The target is a GNAT family acetyltransferase from Bacillota: MIESAKISLNFVKKEPFTGSYKGMRYRLHKGEDEIVTTVWPEPFCYEKTADELKTVKKFELTPEGKEEAVKWLNEEYESHFVRKL

The starting binder is an antibody Fv, with its heavy chain (HC) and light chain (LC) each numbered sequentially: VH: QVELVQSGAEVKKPGESLKISCKGSGYSSLFPLIGWVRQAPGKGLEWMGIINTDNSLTRYSPSFQGQVTISADKSISTAYLQWSSLKASDTAMYYCATLTLRFLVYAYWGQGTLVTVSS VL: DIALTQPASVSGSPGQSITISCTGTSSEFGEDSYLSWYQQHPGKAPKLMIYDVSERPSGVSNRFSGSKSGNTASLTISGLQAEDEADYYCSSINARTVITVFGGGTKLTVL

Modelled complex:
């Protein structure tokens, strides 16, 4: 699972944070006053993946909002990226 | 389990408008990506386009760009395919299908909506 | 339109193996593309049989296998059975554009 402790809110406030987990790629970045969290399928980076393939959710720009974003990332993985068909 | 239920068969005359629907159910697999596929009688499958129901971004096949409108209502997990003016050549079976994010395949299909357009 | 080329029909006898080909260009078979196969019985919706070139969904018999070499994908059905009689479509989707292409379809007859 994706661990909240490995994602720094202070880093996200300054730069986009990107990662991957078992075929799901994800990005957290600062919007105007929120954490903008995006998931998409491998194999391409954010900029080269069609926007139609991205799922986005916004969270409060707070430590609590980061916790909710990571919870959502793990929910998205379980819902849409589990390997079996 | 994902299930796609399409609206019922339609019999129309040329020039009439039509909007058919594809309603999804299933736990959090509710359908960020819904594609539409046409099959004329006795013919093969033709991809028409796709919509991301979360952000309403659409992509059309070049062959169908400007010919149909794909839309969605996220609040009721429903995608739509719409014509402003039907032609006899629009007579076909229309399928919706969900594009899975892992491996990008149409894994779950609706039962189809038969549209018949005749004078 | 960019087409995936399939034979119009193939036939085989019960117990035999057959192969259905699907040929495209480098644009349909490149690193940006995902390949799949669908089965369609008359009056029914298509059913996913093979994804990611060679993977089978849960519930699809291991008599169905997929492969790719260059710009040609192949669906092989071993141990043919009467219920395998159907239309088969290959498909390619481009991950950068989400543009999907279906092949023209192949009618499989089991004699």
């Amino acid at each position: 699972m994706i661990e909240s402790a490995k994602i720094s809110l202070n880093f996200v406030k300054k730069e986009p944070f990107t990662g991957s987990y078992k075929g799901m790629r994800y990005r957290l970045h600062k919007g105007e006053d929120e954490i903008v969290t995006t998931v998409w399928p491998e194999p391409f980076c954010y900029e080269k993946t069609a926007d139609e393939l991205k799922t986005v959710k916004k969270f409060e720009l707070t430590p609590e909002g980061k916790e909710e974003a990571v919870k959502w990332l793990n929910e998205e993985y379980e819902s849409h990226f589990v390997r079996k068909l | 389990q994902v299930e796609l239920v399409q609206s019922g068969a339609e019999v129309k005359k040329p020039g009439e408008s039509l909007k058919i629907s594809c309603k999804g159910s299933g736990y959090s697999s509710l359908f960020p990506l819904i594609g539409w596929v046409r099959q004329a009688p006795g013919k093969g499958l033709e991809w028409m386009g796709i919509i991301n129901t979360d952000n309403s971004l659409t992509r059309y096949s070049p062959s169908f760009q400007g010919q149909v409108t794909i839309s969605a209502d996220k609040s009721i997990s429903t995608a739509y395919l719409q014509w402003s003016s039907l032609k006899a050549s629009d007579t076909a079976m229309y399928y919706c299908a969900t594009l899975t994010l892992r491996f990008l395949v149409y894994a779950y299909w609706g039962q189809g909506t038969l549209v018949t357009v005749s004078s | 339109d960019i087409a995936l080329t399939q034979p119009a029909s193939v036939s085989g006898s019960p117990g035999q193996s057959i192969t259905i080909s699907c040929t495209g260009t480098s644009s349909e078979f490149g690193e940006d593309s995902y390949l799949s196969w669908y089965q369609q019985h008359p009056g029914k919706a298509p059913k996913l049989m093979i994804y990611d070139v060679s993977e089978r969904p849960s519930g699809v018999s291991n008599r169905f296998s997929g492969s790719k070499s260059g710009n040609t994908a192949s669906l092989t059905i071993s141990g043919l059975q009467a219920e395998d009689e159907a239309d088969y479509y290959c498909s390619s989707i481009n991950a950068r554009t989400v543009i999907t292409v279906f092949g023209g379809g192949t009618k499989l007859t089991v004699l």

Every structure and binding verdict here is a computed prediction, not a measurement.

Does HC N52L make the binder less sticky toward the target?

Result: Yes, it is predicted to be far less sticky. In the starting design, HC Asn52 in CDR-H2 rests against target Glu52 and hydrogen-bonds to the backbone of Glu52 and Lys54. The mutant cannot be placed reliably on the target, plausibly because leucine's side chain cannot make those bonds.

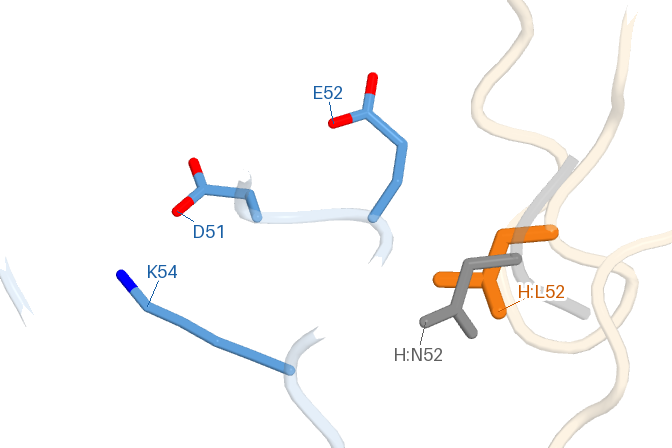
HC N52L, with the old side chain in gray, the new one in orange, and target Asp51, Glu52 and Lys54 in blue. Dashes in these pictures mark polar contacts in a single prediction; the text follows the consensus of the predictions, so the two can differ.

Is LC Y51G a mutation I'd regret ordering?

Result: Probably, since predicted binding gets worse. LC Tyr51 is a framework residue whose ring lies against Leu85, the target's last residue. Glycine leaves no side chain to cover that leucine, which may explain the loss, though the mutant's binding position is uncertain.

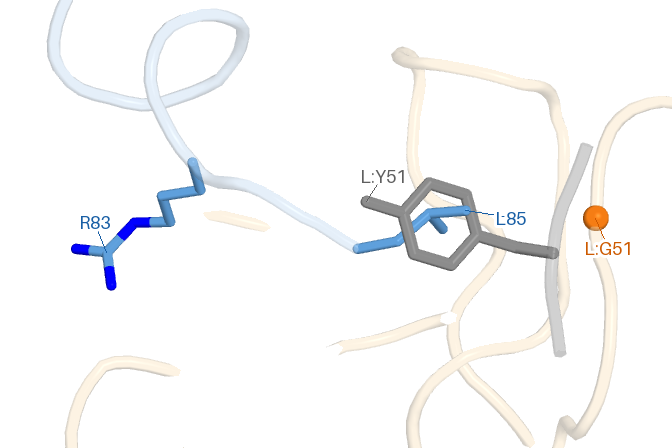
LC Y51G beside target Arg83 and Leu85.

What is the expected affinity change for HC R59L?

Result: A large predicted decrease. HC Arg59 in CDR-H2 lies along target Glu52 and forms a salt bridge with it. Leucine is shorter and uncharged, and no dependable complex emerges with it, suggesting that this glutamate needs its positive partner.

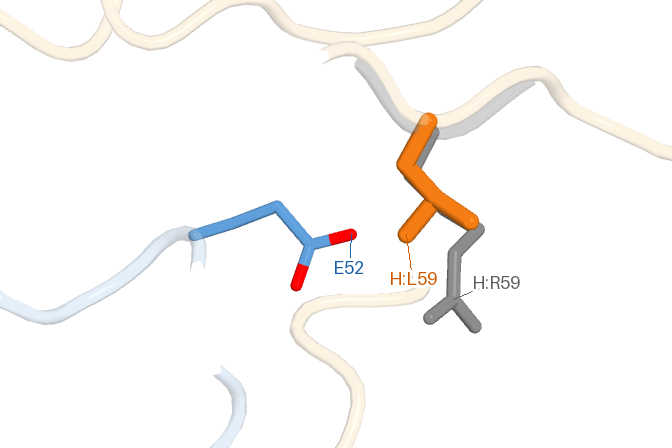
HC R59L overlaid on the earlier design's pose, with target Glu52.

What's the likely effect of HC L33Y?

Result: Likely a loss in binding, so the starting design remains the current lead. HC Leu33 in CDR-H1 only grazes target Glu52 and Leu53. A bulky tyrosine might crowd this loop, but the modelled complex is too uncertain to show it.

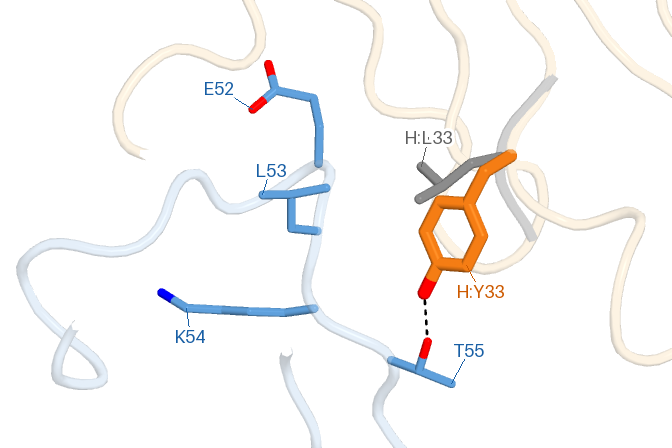
HC L33Y near target Glu52, Leu53, Lys54 and Thr55.

Is HC D54S + LC V98A an upgrade or a downgrade for binding?

Result: A predicted upgrade, and the pair enters the current lead. In CDR-H2, HC Asp54 brushes target Thr55, while serine brushes both Lys54 and Thr55. In CDR-L3, LC Val98 touches target Glu52 and Leu53, while alanine keeps only Leu53.

Nearby, HC Asn55 gains a hydrogen bond to the target's Lys54 backbone, and HC Leu57 reaches Glu52. HC Arg102 meets target Gly23 and no longer sits by the like-charged Arg83, though HC Leu104 loses target Leu53. Smaller side chains and one less negative charge may suit this acidic loop, but neither mutation can be credited alone.

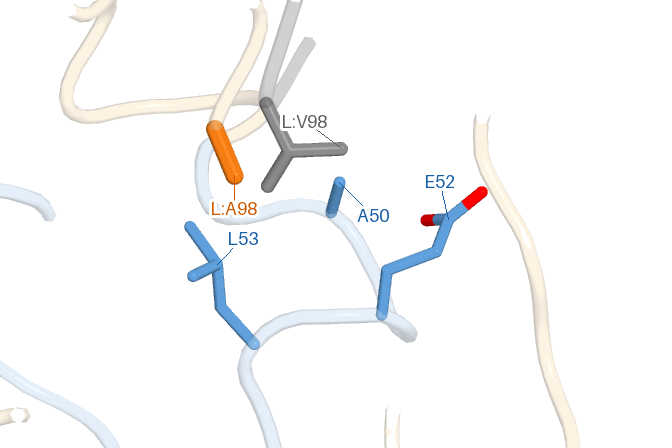
LC V98A with target Ala50, Glu52 and Leu53.

With HC S29Q, does the binder become less sticky?

Result: No, it is predicted to be about equally sticky, and the current lead keeps serine. Neither side chain makes lasting contact with the target from this CDR-H1 position. HC Arg102 loses its touch on target Gly23 at no apparent cost.

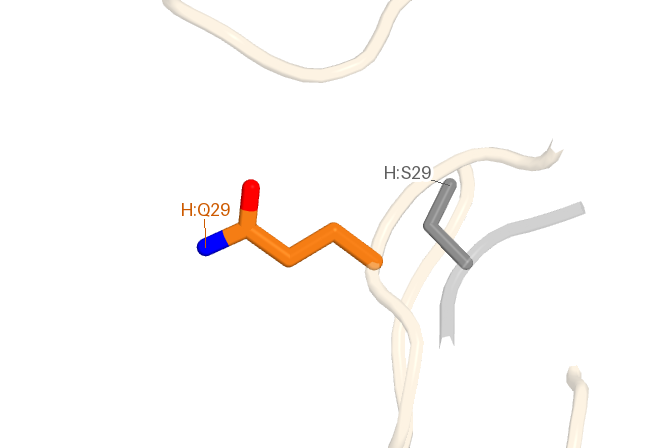
HC S29Q, with no target residue near enough to draw.

Would I regret ordering LC R96D?

Result: Probably, as computed binding gets far worse. LC Arg96 in CDR-L3 leans on target Phe44, and its backbone hydrogen-bonds to that of Ala50. The mutant finds no convincing position on the target. Aspartate offers less surface to the phenyl ring, and its charge may be unwelcome near the loop carrying target Asp51 and Glu52.

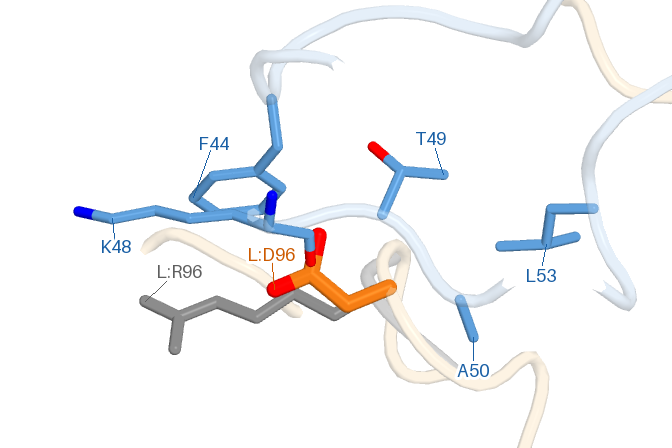
LC R96D overlaid on the earlier design's pose, with target Phe44, Lys48 and Ala50.

How is affinity expected to change with HC L57D?

Result: It is predicted to fall sharply. HC Leu57 in CDR-H2 sits against target Asp51 and Glu52. Aspartate would put a negative charge beside two others, so repulsion is a reasonable inference, although the mutant's own contacts cannot be assigned reliably.

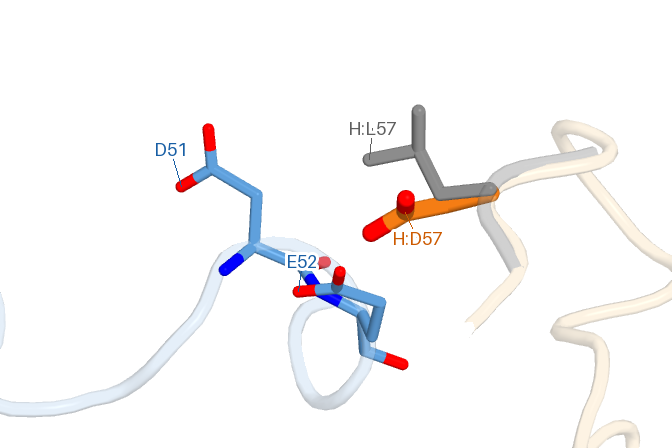
HC L57D superimposed on the earlier design's pose, with target Asp51 and Glu52.

What is HC P32L likely to do?

Result: Likely improve binding, and it joins the current lead. HC Pro32 in CDR-H1 only skims target Thr55 and His80. Leucine settles against His80, on a target helix, while HC Arg102 loses contact with target Gly23. The gain may reflect longer reach, relief from proline's backbone constraint, or both.

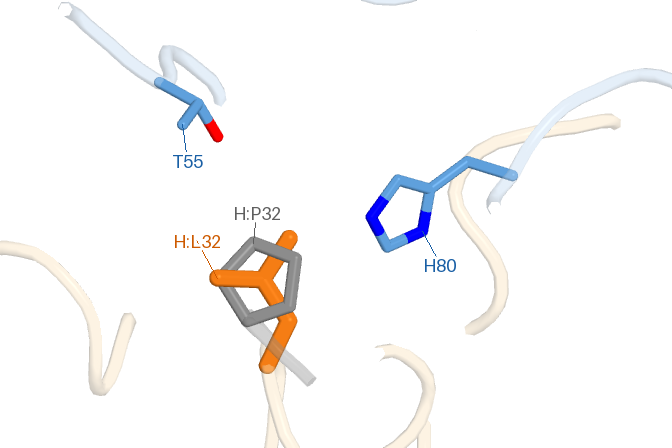
HC P32L with target Thr55 and His80.

For binding, is HC R102G an upgrade or a downgrade?

Result: Neither. It is a predicted sideways move, and arginine stays. HC Arg102 in CDR-H3 rests on target Phe81 and hydrogen-bonds to its backbone. Glycine instead uses its own backbone to bond with target Arg83 and the His80 backbone. HC Leu101 also bonds to that backbone, while HC Leu30 meets target Ser79 and HC Phe103 meets Arg83. These additions may offset the missing side chain.

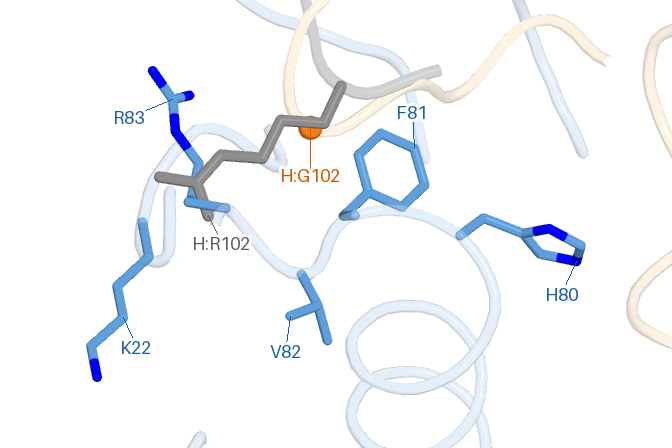
HC R102G with target His80, Phe81 and Arg83.

Does the binder lose stickiness with HC N52D?

Result: Yes, a great deal, by prediction. Aspartate is nearly the same shape as HC Asn52, but it lacks the amide's hydrogen-bond donor and brings a negative charge toward target Glu52. Either could disrupt the bonds to the target's Glu52 and Lys54 backbone, and no trustworthy bound arrangement is found.

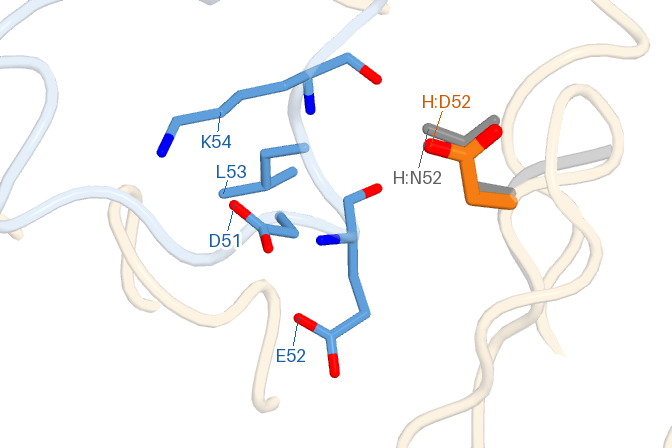
HC N52D overlaid on the earlier design's pose, with target Asp51 through Lys54.

Binding-wise, is HC N52R an order I'd regret?

Result: Probably, because modelled binding is far worse. Arginine keeps asparagine's contact with target Glu52 and its bonds to the Glu52 and Lys54 backbone, adding packing and a hydrogen bond at Thr55. HC Arg102 also gains a salt bridge to target Glu42.

However, HC Asn55 and HC Arg102 lose their bonds to the target backbone at Asp51 and Phe81, respectively, and LC Ala98 loses target Leu53. Fitting in a long side chain seems to disturb the wider interface.

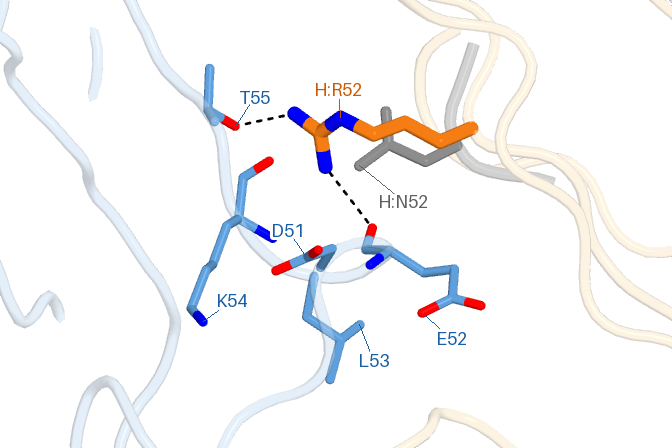
HC N52R with target Glu52, Lys54 and Thr55.

What affinity change should we expect from HC N52K?

Result: A predicted decrease. Lysine keeps the bond to the target's Lys54 backbone and both touches and hydrogen-bonds to Thr55, but gives up asparagine's hold on Glu52. HC Asn55 loses its bond to the target's Asp51 backbone, while HC Ser29 gains one to the Ser79 backbone. Taken together, the substitutions suggest that HC position 52 needs a compact, neutral amide.

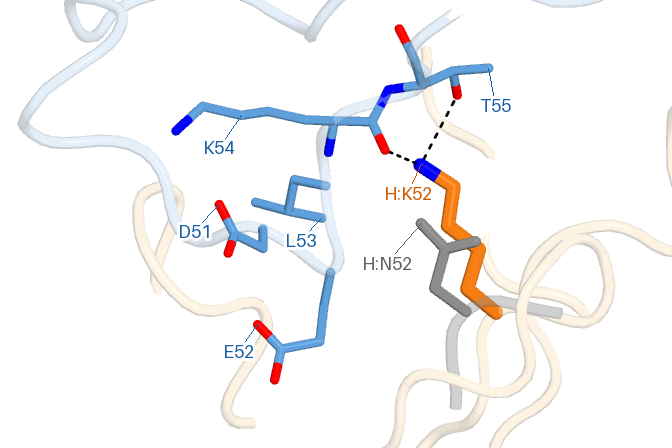
HC N52K alongside target Asp51 through Thr55.

What's the likely effect of HC R102Q?

Result: Likely no real change in binding, so the current lead stands. Like arginine, glutamine lies against target Phe81 and hydrogen-bonds to its backbone, and it adds the same two interactions with Arg83. Since glycine is tolerated too, a positive charge appears dispensable here.

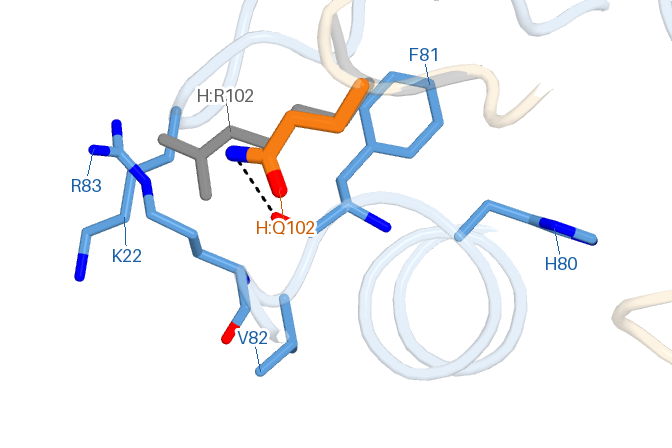
HC R102Q near target His80, Phe81 and Arg83.

Does LC I93L upgrade or downgrade binding?

Result: It is a computed upgrade and becomes part of the current lead. LC Ile93 in CDR-L3 has no persistent target contact, and leucine just grazes target Leu53. Elsewhere, HC Leu104 regains Leu53 and HC Tyr27 reaches target Arg83. The backbone bond to target Ala50 passes from LC Arg96 to LC Ala95, and LC Arg96 leaves target Phe44. Moving the side chain's branch point may help mainly by letting neighbors repack.

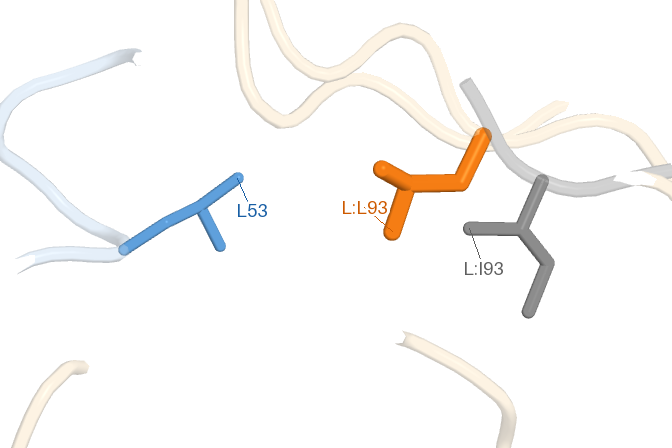
LC I93L with target Leu53.

Is the binder less sticky with HC L32N?

Result: No, predicted stickiness is about the same, and leucine is kept. Asparagine trades leucine's packing against target His80 for a hydrogen bond to Thr55. HC Ser54 now presses on Thr55 and bonds to the target backbone at Lys54 and Val56, while HC Tyr27 loses target Arg83 and HC Leu101 loses Pro41. The polar gains appear to balance the lost packing.

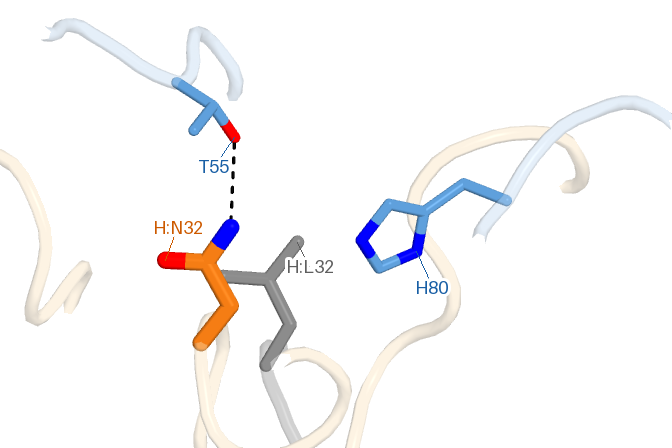
HC L32N beside target Thr55 and His80.

Is LC Y34I something I'd regret ordering?

Result: No, it greatly improves predicted binding, and this mutant becomes the current lead. LC Tyr34 in CDR-L1 touches target Phe44 and hydrogen-bonds to the Glu42 backbone. Isoleucine keeps only the Phe44 contact, but HC Leu104 now reaches that ring too, and HC Leu32 gains target Thr55. HC Asn55 loses its bond to the target's Lys54 backbone. Removing the bulky tyrosine may allow a closer fit that outweighs the lost bonds.

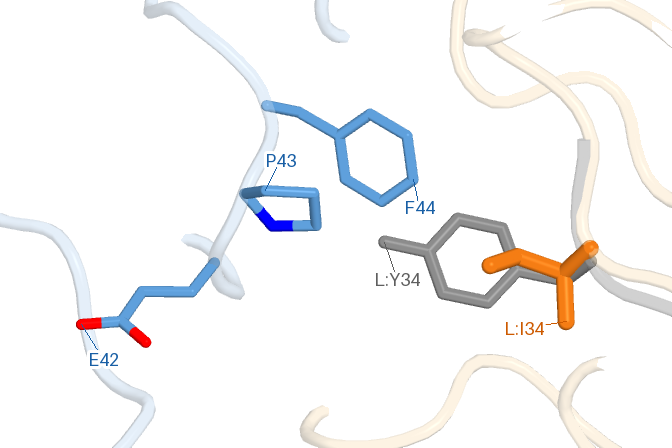
LC Y34I with target Glu42, Pro43 and Phe44.

What is the expected affinity change for LC I34T?

Result: None to speak of in the prediction, and isoleucine stays. Threonine gives up isoleucine's contact with target Phe44 and makes no stable replacement. That suggests the advantage over tyrosine owes more to a smaller side chain than to direct packing from this position.

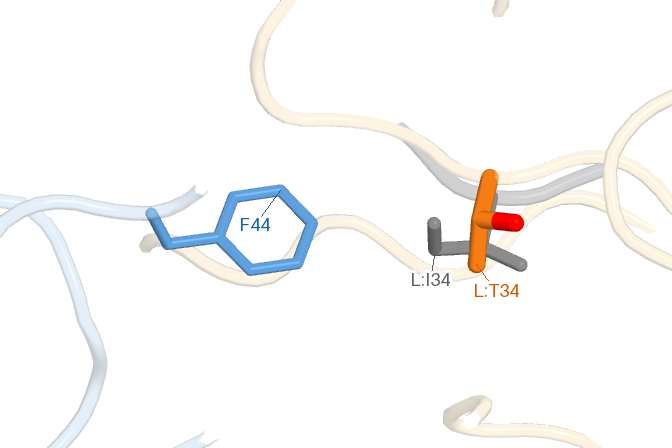
LC I34T near target Phe44.

The best design overall carries HC P32L + HC D54S + LC Y34I + LC I93L + LC V98A. Its interface is modelled with confidence, and it is predicted to bind far better than the start: VH: QVELVQSGAEVKKPGESLKISCKGSGYSSLFLLIGWVRQAPGKGLEWMGIINTSNSLTRYSPSFQGQVTISADKSISTAYLQWSSLKASDTAMYYCATLTLRFLVYAYWGQGTLVTVSS VL: DIALTQPASVSGSPGQSITISCTGTSSEFGEDSILSWYQQHPGKAPKLMIYDVSERPSGVSNRFSGSKSGNTASLTISGLQAEDEADYYCSSLNARTAITVFGGGTKLTVL

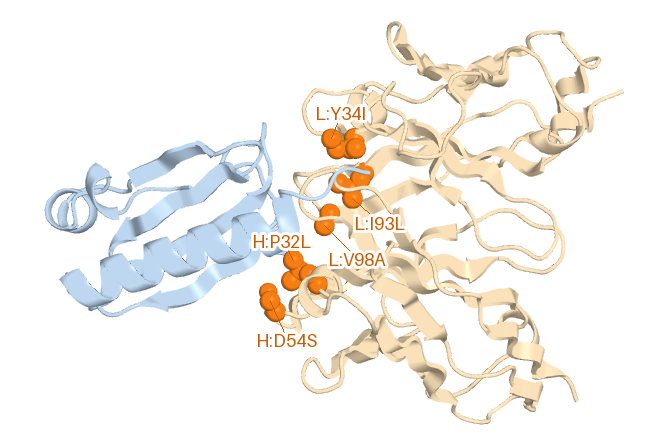
The final complex, with the target in pale blue, the binder in pale orange, and side chains that differ from the start as orange spheres.

The predictions favor a binder that holds the target's Asp51 to Lys54 stretch with CDR-H2. That means a small neutral amide at HC 52 to bond with the backbone, arginine at HC 59 to pair with target Glu52, and a nonpolar leucine at HC 57.

Hydrophobic contacts carry much of the rest. HC Leu101 covers target Pro41, His80 and Phe81, and HC Leu104 covers Pro41, Phe44 and Leu53, though neither is tested by mutation. LC Tyr51 supplies a ring for target Leu85. Around these, the predictions prefer a modest side chain such as isoleucine or threonine at LC 34, leucine at LC 93, leucine or asparagine at HC 32, and the small HC Ser54 and LC Ala98 as a pair. HC 29 and HC 102 tolerate the changes tried.

They disfavor new negative charges near the target's acidic loop, tyrosine at HC 33 or LC 34, and removing the ring at LC 51 or the charge at HC 59. Every replacement tried for HC Asn52 lowers predicted binding, even one that adds a hydrogen bond of its own.